Mutating a minibinder against a type I restriction modification specificity protein

The target is a bacterial type I restriction modification DNA specificity domain-containing protein.

Target sequence: MQKLRFNKYKEGYRKLKLQDLLINHSVKNKNLQVLLVESISNKHGFIKQEEQFEDRVIASKDLTNYTVIDDCTFAYNPSRLNVGSIAYKERGKERSVVSPLYVCFKTNEKLEDSYLWYWFQTSQFNRQRELFTEGGVRDSLSFTNLKELQILLPINKEQIKIGSSIEILF

Starting binder, the first template: MLSKKEIVDLLVEAGKAVLKGDKKAAKKATKKAKKAIKEIKGADAYDEKKVDHIIYHNLFIPVKDSGTADPSTAKEVLDQILNA

Predicted structure:
């Protein structure tokens, strides 16, 4: 029973590395056009940094090195991805900037954002992540290592169906 | 020179102060931890801005999210700083 269902899914699915699907996003705030500073909470996604206890007042001059987060941008804390320190900027939300410590990326046309958001919550992702961090010393997942992970990718129409199901659960 | 355990204890103290909203106590404990870290790394390898970012994003935010100043989190932060 289980084997027959997996075989049918495999016929409709491609196995791809994230390196073929993700686009590095490193746009800096050089002109200081963006003043909203956000951080990533594993509970709430993007949060205003002004609502957090700050360890230092971030002078506006320091914001030139921050990464601009615009529509459809993913950002994660590479040291805390295992506890869900990842966020997504939905289309139409106010642009922000985040610390250069965060890894930021976008997807290409083959990968729907809602499907990727769902996939980060699956055992497929978590098992692979654990293999990269196995050995005890590191719980960090660099963008280089993230790009090596493999995702089972259906056609875009199916990706949208699956991604819409997980949004209902939020 | 403080041991790694003593620095972890200072980072836990800073995290507890953050939970209480006690900015003065948090700054004091953080300053002590950073001084000890600088002594271990040496002035040439010590990047204060990077250390400040690691403490805020990997200790203070997680402490507020979880509601606890977990010593294992503080140890991971120290290890990250020392390897940076």
């Amino acid at each position: 029973m289980q084997k027959l269902r997996f075989n049918k899914y495999k016929e409709g699915y491609r196995k791809l590395k994230l390196q073929d699907l993700l686009i590095n996003h490193s746009v800096k705030n050089k002109n200081l056009q963006v003043l909203l500073v956000e951080s990533i909470s594993n509970k709430h996604g993007f949060i205003k940094q002004e609502e957090q206890f700050e360890d230092r007042v971030i002078a506006s001059k320091d914001l030139t090195n921050y990464t601009v987060i615009d529509d459809c941008t993913f950002a994660y804390n590479p040291s805390r991805l295992n506890v869900g320190s990842i966020a997504y900027k939905e289309r139409g939300k106010e642009r922000s900037v985040v610390s250069p410590l965060y890894v930021c990326f976008k997807t290409n046309e083959k990968l729907e954002d809602s499907y990727l958001w769902y996939w980060f919550q699956t055992s497929q992702f978590n098992r692979q992540r654990e293999l990269f961090t196995e050995g005890g010393v590191r719980d960090s997942l660099s963008f280089t290592n993230l790009k090596e992970l493999q995702i089972l990718l259906p056609i875009n129409k199916e990706q949208i169906k699956i991604g819409s199901s997980i949004e209902i659960l939020f | 020179m403080l041991s790694k355990k003593e620095i972890v204890d200072l980072l836990v103290e800073a995290g507890k102060a953050v939970l209480k909203g006690d900015k003065k106590a948090a700054k004091k404990a953080t300053k002590k931890a950073k001084k000890a870290i600088k002594e271990i790394k040496g002035a040439d390898a010590y990047d204060e801005k990077k250390v400040d970012h690691i403490i805020y994003h990997n200790l203070f935010i997680p402490v507020k999210d979880s509601g606890t100043a977990d010593p294992s989190t503080a140890k991971e932060v120290l290890d990250q700083i020392l390897n940076a």

All structures and binding effects described here are computed predictions, not measurements.

The first variant combines N58K, I61L and E76D, and ranks far lower than the template. In the template's helix 3, Asn58 hydrogen-bonds to target Asn77 and Ile61 grazes the target strand at Ser39 to Ser41, while Glu76 in helix 4 has no stable partner. The variant cannot be placed reliably on the target. A long, charged lysine may fit poorly beside Asn77, but its effect is not isolated.

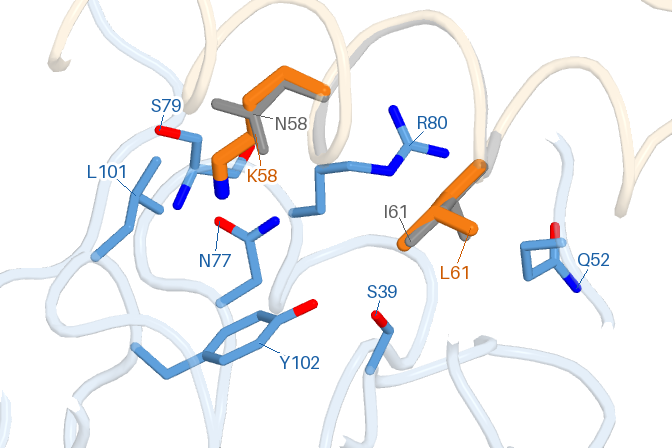
I61L and N58K, overlaid on the template's pose near target Ser39, Asn77 and Tyr102, with old side chains gray, new ones orange and target residues blue. Here and below, any dashes link polar atoms that lie close in one sampled model; the text counts only contacts that most of the models share.

K49L with D65Q is predicted to impair binding severely. Binder Lys49 forms a salt bridge with target Asp62, and binder Asp65 hydrogen-bonds to target Ser41 and the backbone of Asn42. The variant has no dependable pose, perhaps because these helix 3 sites lose their charges together.

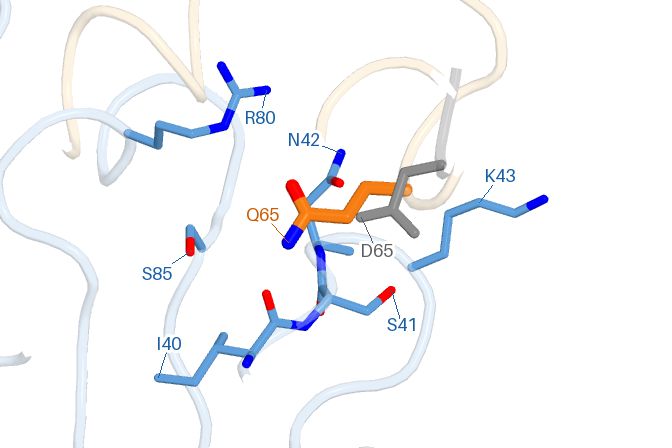
D65Q, overlaid on the template's pose near target Ser41, Asn42 and Arg80.

The pair P62M and E76P ranks lower. Binder Pro62 rests against target Arg80, whereas binder Glu76 has no lasting contact to lose. The new binding mode is uncertain. Proline lacks a backbone amide hydrogen and could disturb helix 4, though the methionine may also contribute.

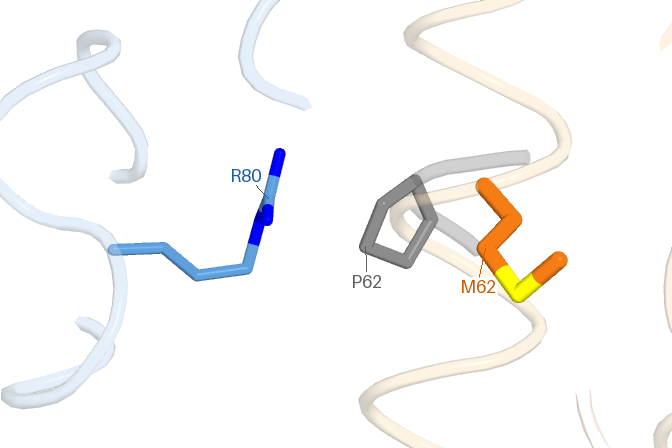
P62M, overlaid on the template's pose beside target Arg80.

Together, E48S and N58S are predicted to be neutral, so the template stays. Binder Ser58 keeps asparagine's hydrogen bond to target Asn77, suggesting that another small polar residue can serve here. Position 48 engages the target in neither form. Elsewhere, binder His57 gains contact with target Ser39, but the binder loses its Lys49 salt bridge and the packing of Phe60 against target Phe53.

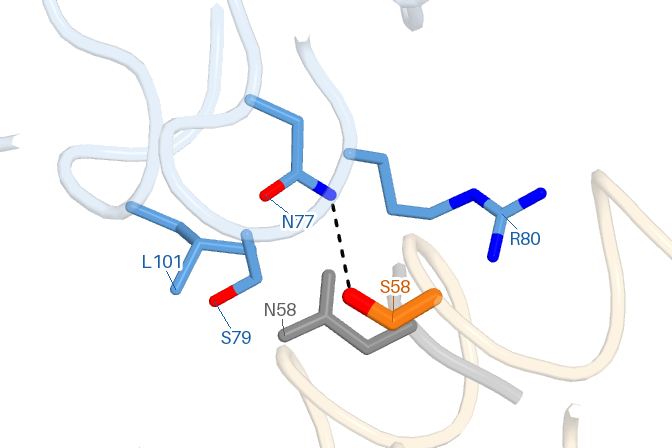
N58S beside target Asn77, Ser79 and Leu101.

A variant carrying K23I and K64R ranks about level with the template and is not kept. Ile23 in binder helix 2 now meets target Gln52. Binder Arg64 forms a salt bridge with target Glu50, where lysine only brushed Gln52 and Phe53. Added contacts do not necessarily raise a design's rank.

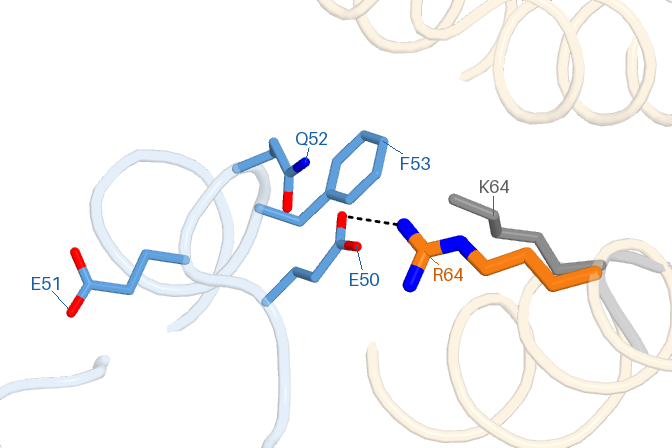
K64R near target Glu50, Gln52 and Phe53.

H53D plus K64Y is predicted to be deleterious. The template's His53 lies against target Tyr66 and hydrogen-bonds to target Ser99, while its Lys64 makes only glancing contact. With no trustworthy pose for the variant, the contacts cannot show which mutation is responsible.

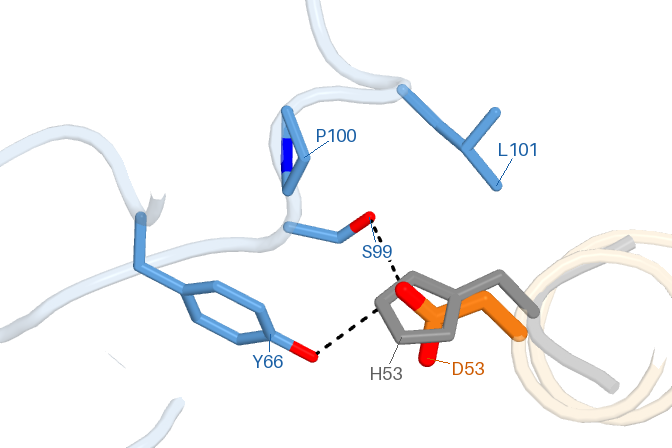
H53D near target Tyr66, Ser99 and Leu101.

Combining K64S with Q80R ranks far lower. Gln80 in binder helix 4 hydrogen-bonds to target Ser79, and the variant finds no convincing placement. Arginine might be repelled by neighboring target Arg80, although shortening binder Lys64 could matter too.

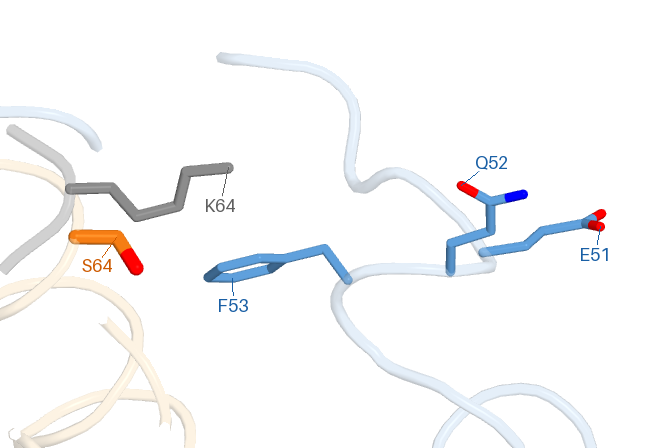
K64S near target Glu51, Gln52 and Phe53.

K49Q, H53D and Y56F together are predicted to improve binding, and this variant becomes the template. Binder Gln49 trades the salt bridge with target Asp62 for a hydrogen bond to its backbone. Binder Asp53 hydrogen-bonds to both target Tyr66 and Ser99, where histidine bonded only to the serine. Binder Phe56 lies against target Gln49, Gln52 and Glu54, where tyrosine met Gln49 and Phe53. In addition, binder His57 reaches target Ser39, and binder Asp65 pairs with target Arg80. H53D ranked lower alongside K64Y, so its companions evidently matter.

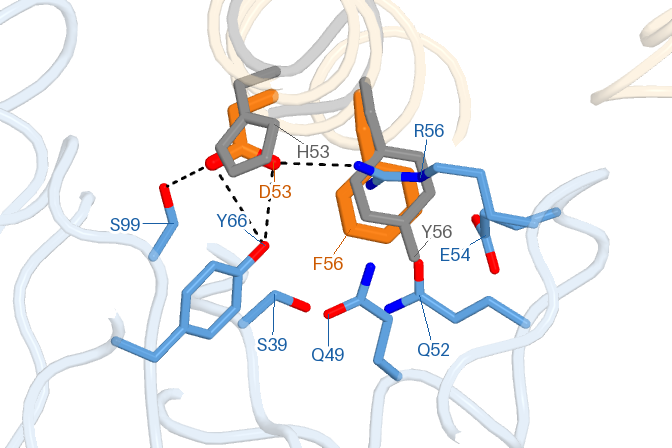
H53D and Y56F among target Gln49, Gln52, Glu54, Tyr66 and Ser99.

Adding A26M and E76Y ranks higher, and both are carried forward. In the current template, Glu76 touches target Val137 and Arg138. Tyr76 packs against target Ser79 and Arg138 and hydrogen-bonds to the serine, a role suited to a ring tipped with a hydroxyl. Binder Met26 makes no persistent contact, so tyrosine is the likelier contributor, though it is not tested alone. Binder Lys23 loses its contact with target Phe53.

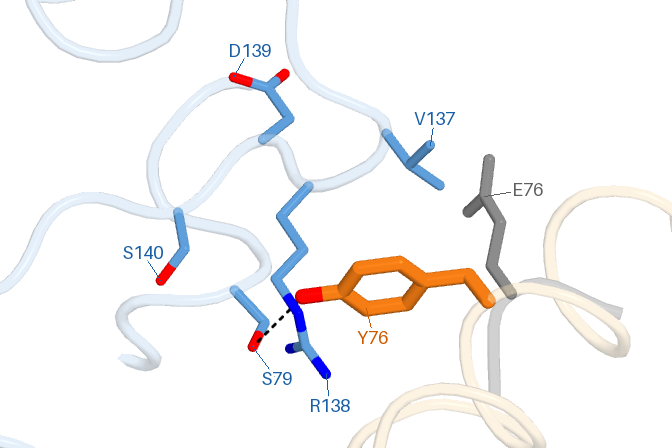
E76Y near target Ser79, Val137 and Arg138.

M26Q with Q49E is predicted to impair binding. Binder Glu49 stays against target Lys61 but loses the hydrogen bond to the Asp62 backbone. Unlike glutamine, glutamate has no side-chain donor, and its charge may repel that aspartate. Binder Gln26 only skims target Phe53, which loses its contact with binder Phe60.

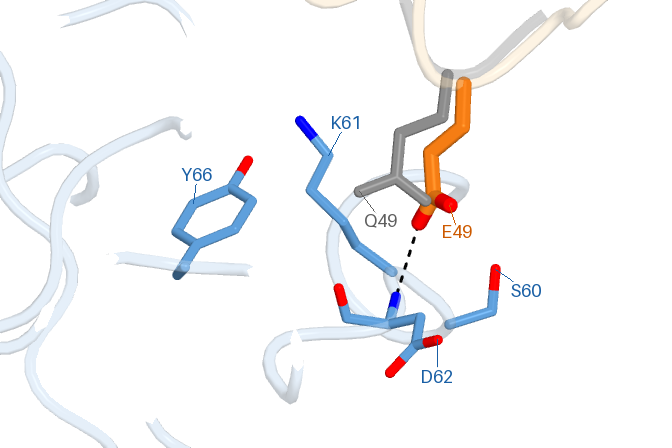
Q49E beside target Lys61 and Asp62.

Q49K and P62Y together rank lower. Binder Lys49 regains the salt bridge with target Asp62 at the expense of glutamine's backbone bond and contact with target Lys61. Binder Tyr62 hardly reaches target Arg80, where proline sat snugly. New links from binder His57 to target Arg80 and from binder Lys64 to target Glu50 apparently do not compensate.

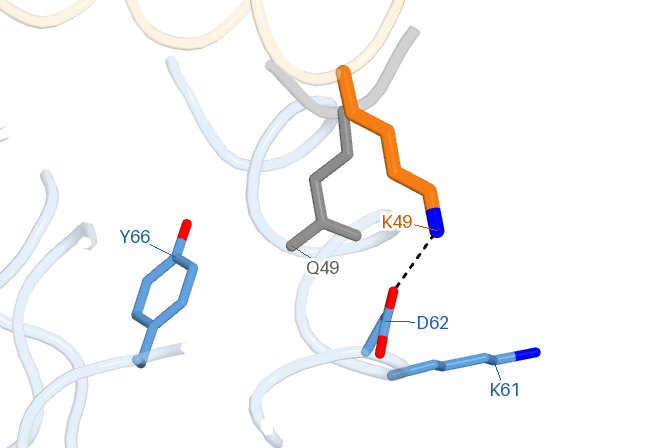
Q49K beside target Lys61, Asp62 and Tyr66.

Pairing Q49E with Q80R is predicted to be strongly deleterious. It replaces binder Gln49, bonded to the target Asp62 backbone, and binder Gln80, now only lightly touching target Ser79. No reliable pose emerges. Both variants containing Q80R fall steeply, which casts suspicion on arginine without isolating it.

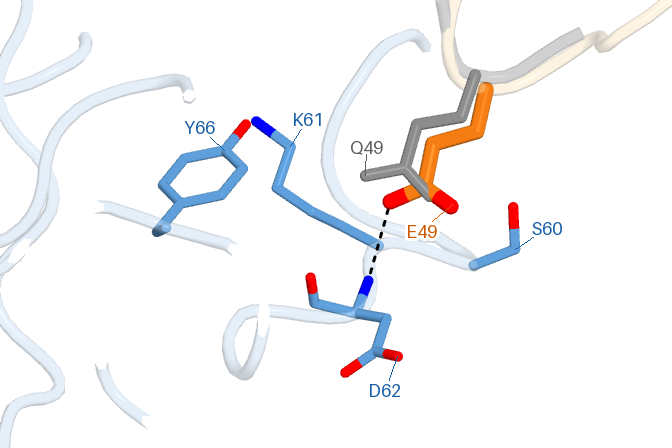
Q49E near target Ser60, Lys61 and Asp62.

With N58W and N83H, the design ranks lower. Binder Trp58 retains a hydrogen bond to target Asn77 and adds packing against target Ser79 and Leu101, while position 83 stays off the interface. Binder His57 gains a backbone hydrogen bond with Asn77 but loses Leu101, and binder Tyr76 loses its bond to Ser79. The large ring seems to gain contacts at its neighbors' expense.

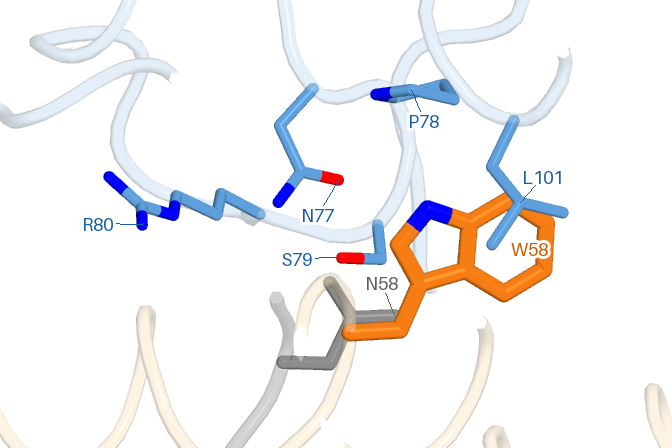
N58W among target Asn77, Ser79 and Leu101.

D53W plus F60I is predicted to impair binding greatly. Binder Trp53 hydrogen-bonds to target Tyr66 and packs against it and Pro100. However, it gives up aspartate's other target contacts in this template: the Ser99 bond, a Lys61 salt bridge and packing against Leu101. Binder Ile60 fails to hold target Phe53, and binder Gln49 and Ile54 also lose contacts. Either crowding a polar site or removing an aromatic partner could explain the fall.

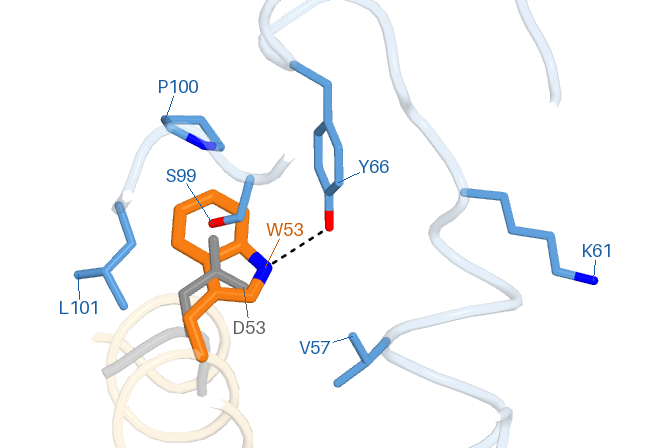
D53W among target Lys61, Tyr66, Ser99 and Pro100.

The Q49S and Y76L variant ranks lower. Neither new side chain keeps hold of the target. Serine is probably too short to reach target Lys61 and Asp62, and leucine lacks the ring and hydroxyl that engaged target Ser79 and Arg138. The salt bridge from binder Asp65 to target Arg80 also disappears.

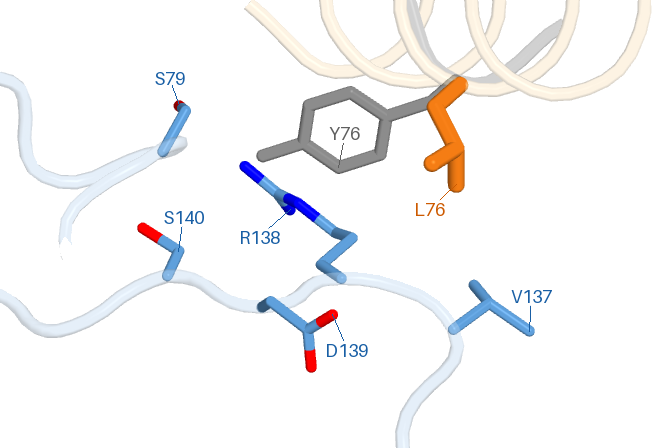
Y76L near target Ser79 and Arg138.

I61Q with P62G is predicted to be beneficial and gives the new template. Where isoleucine only grazed the surface, binder Gln61 hydrogen-bonds to target Ser39 and rests against Ile40. Binder Gly62 keeps little of proline's contact with target Arg80, and binder Phe60 loses target Phe53. The gain may come from the new polar contact, from relieving proline strain in helix 3, or both.

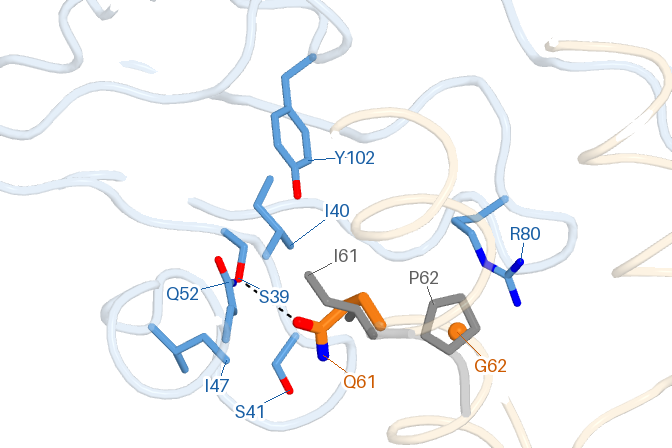
I61Q and P62G near target Ser39, Ile40 and Arg80.

K27N and D65E rank higher together, and both enter the template. Binder Glu65 keeps aspartate's packing and backbone hydrogen bond with target Asn42, adding a bond to that side chain and a salt bridge with target Arg80. Its extra methylene plausibly supplies the reach. Binder Asn27 only brushes target Asp55, where lysine lay against Val57. Binder Phe60 recovers target Phe53 and binder Lys64 pairs with target Glu50, while binder Gln61 leaves target Ile40, so the credit may be shared.

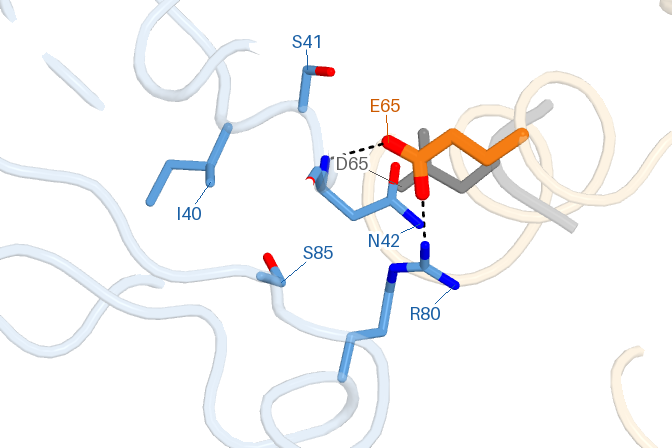
D65E beside target Ser41, Asn42 and Arg80.

K34I combined with D53M ranks far lower, and the binder shifts on the target. Binder Met53 lies against target Phe6 and Ile162 instead of aspartate's partners Tyr66, Ser99 and Leu101. Binder Ile34 skims target Ser123, where lysine skimmed Arg56, and binder Gln49 and His57 lose target Asp62 and Ser39, respectively. Aspartate's hydrogen bonds may help hold the binder in register.

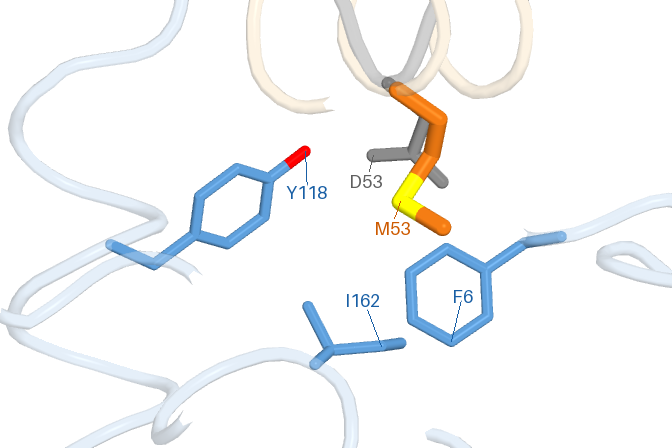
D53M with target Phe6, Tyr118 and Ile162, the template overlaid on the variant's pose.

The best design is the template carrying A26M, K27N, K49Q, H53D, Y56F, I61Q, P62G, D65E and E76Y. It ranks far higher than the starting binder, and its interface is predicted with confidence.

Its sequence: MLSKKEIVDLLVEAGKAVLKGDKKAMNKATKKAKKAIKEIKGADAYDEQKVDDIIFHNLFQGVKESGTADPSTAKYVLDQILNA

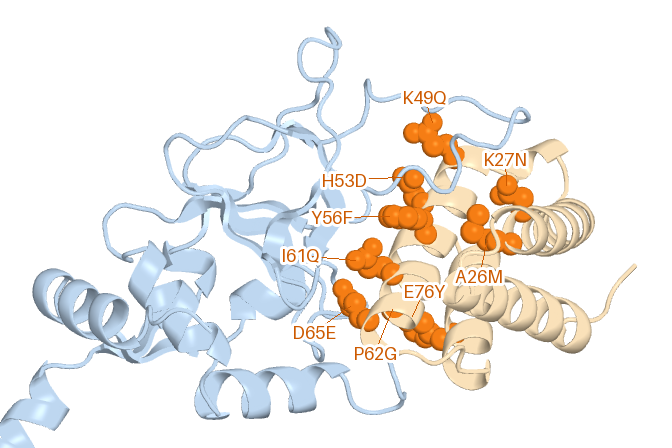
The whole final complex, with the target pale blue, the binder pale orange and side chains that differ from the start as orange spheres.

The predictions favor a binder whose helix 3 offers polar side chains of well-matched length. These are glutamine at 49 for the target Asp62 backbone, aspartate at 53 for target Tyr66 and Ser99, a small hydrogen-bonding residue at 58 for target Asn77, and glutamate at 65 for target Asn42 and Arg80. Glutamine at 61 with glycine at 62 is favored as a pair, though neither makes a firm contact in the final model.

Rings supply much of the predicted packing. Binder Phe56 and Phe60 meet target Phe53, and binder His57, never mutated, contacts target Ser39, Ser99, Leu101 and Tyr102, with binder Ile54 also against Leu101. From helix 4, Tyr76 and Gln80 hydrogen-bond to target Ser79. Binder Lys23 and Lys64 add salt bridges to target Asp55 and Glu50.

Because mutations always come in combination, the warnings are inferences. The predictions disfavor variants with tryptophan or methionine at binder position 53, lysine or tryptophan at 58, isoleucine at 60, large residues at 62, glutamine at 65 or arginine at 80, as well as those that replace Gln49 or Tyr76 once these are in place.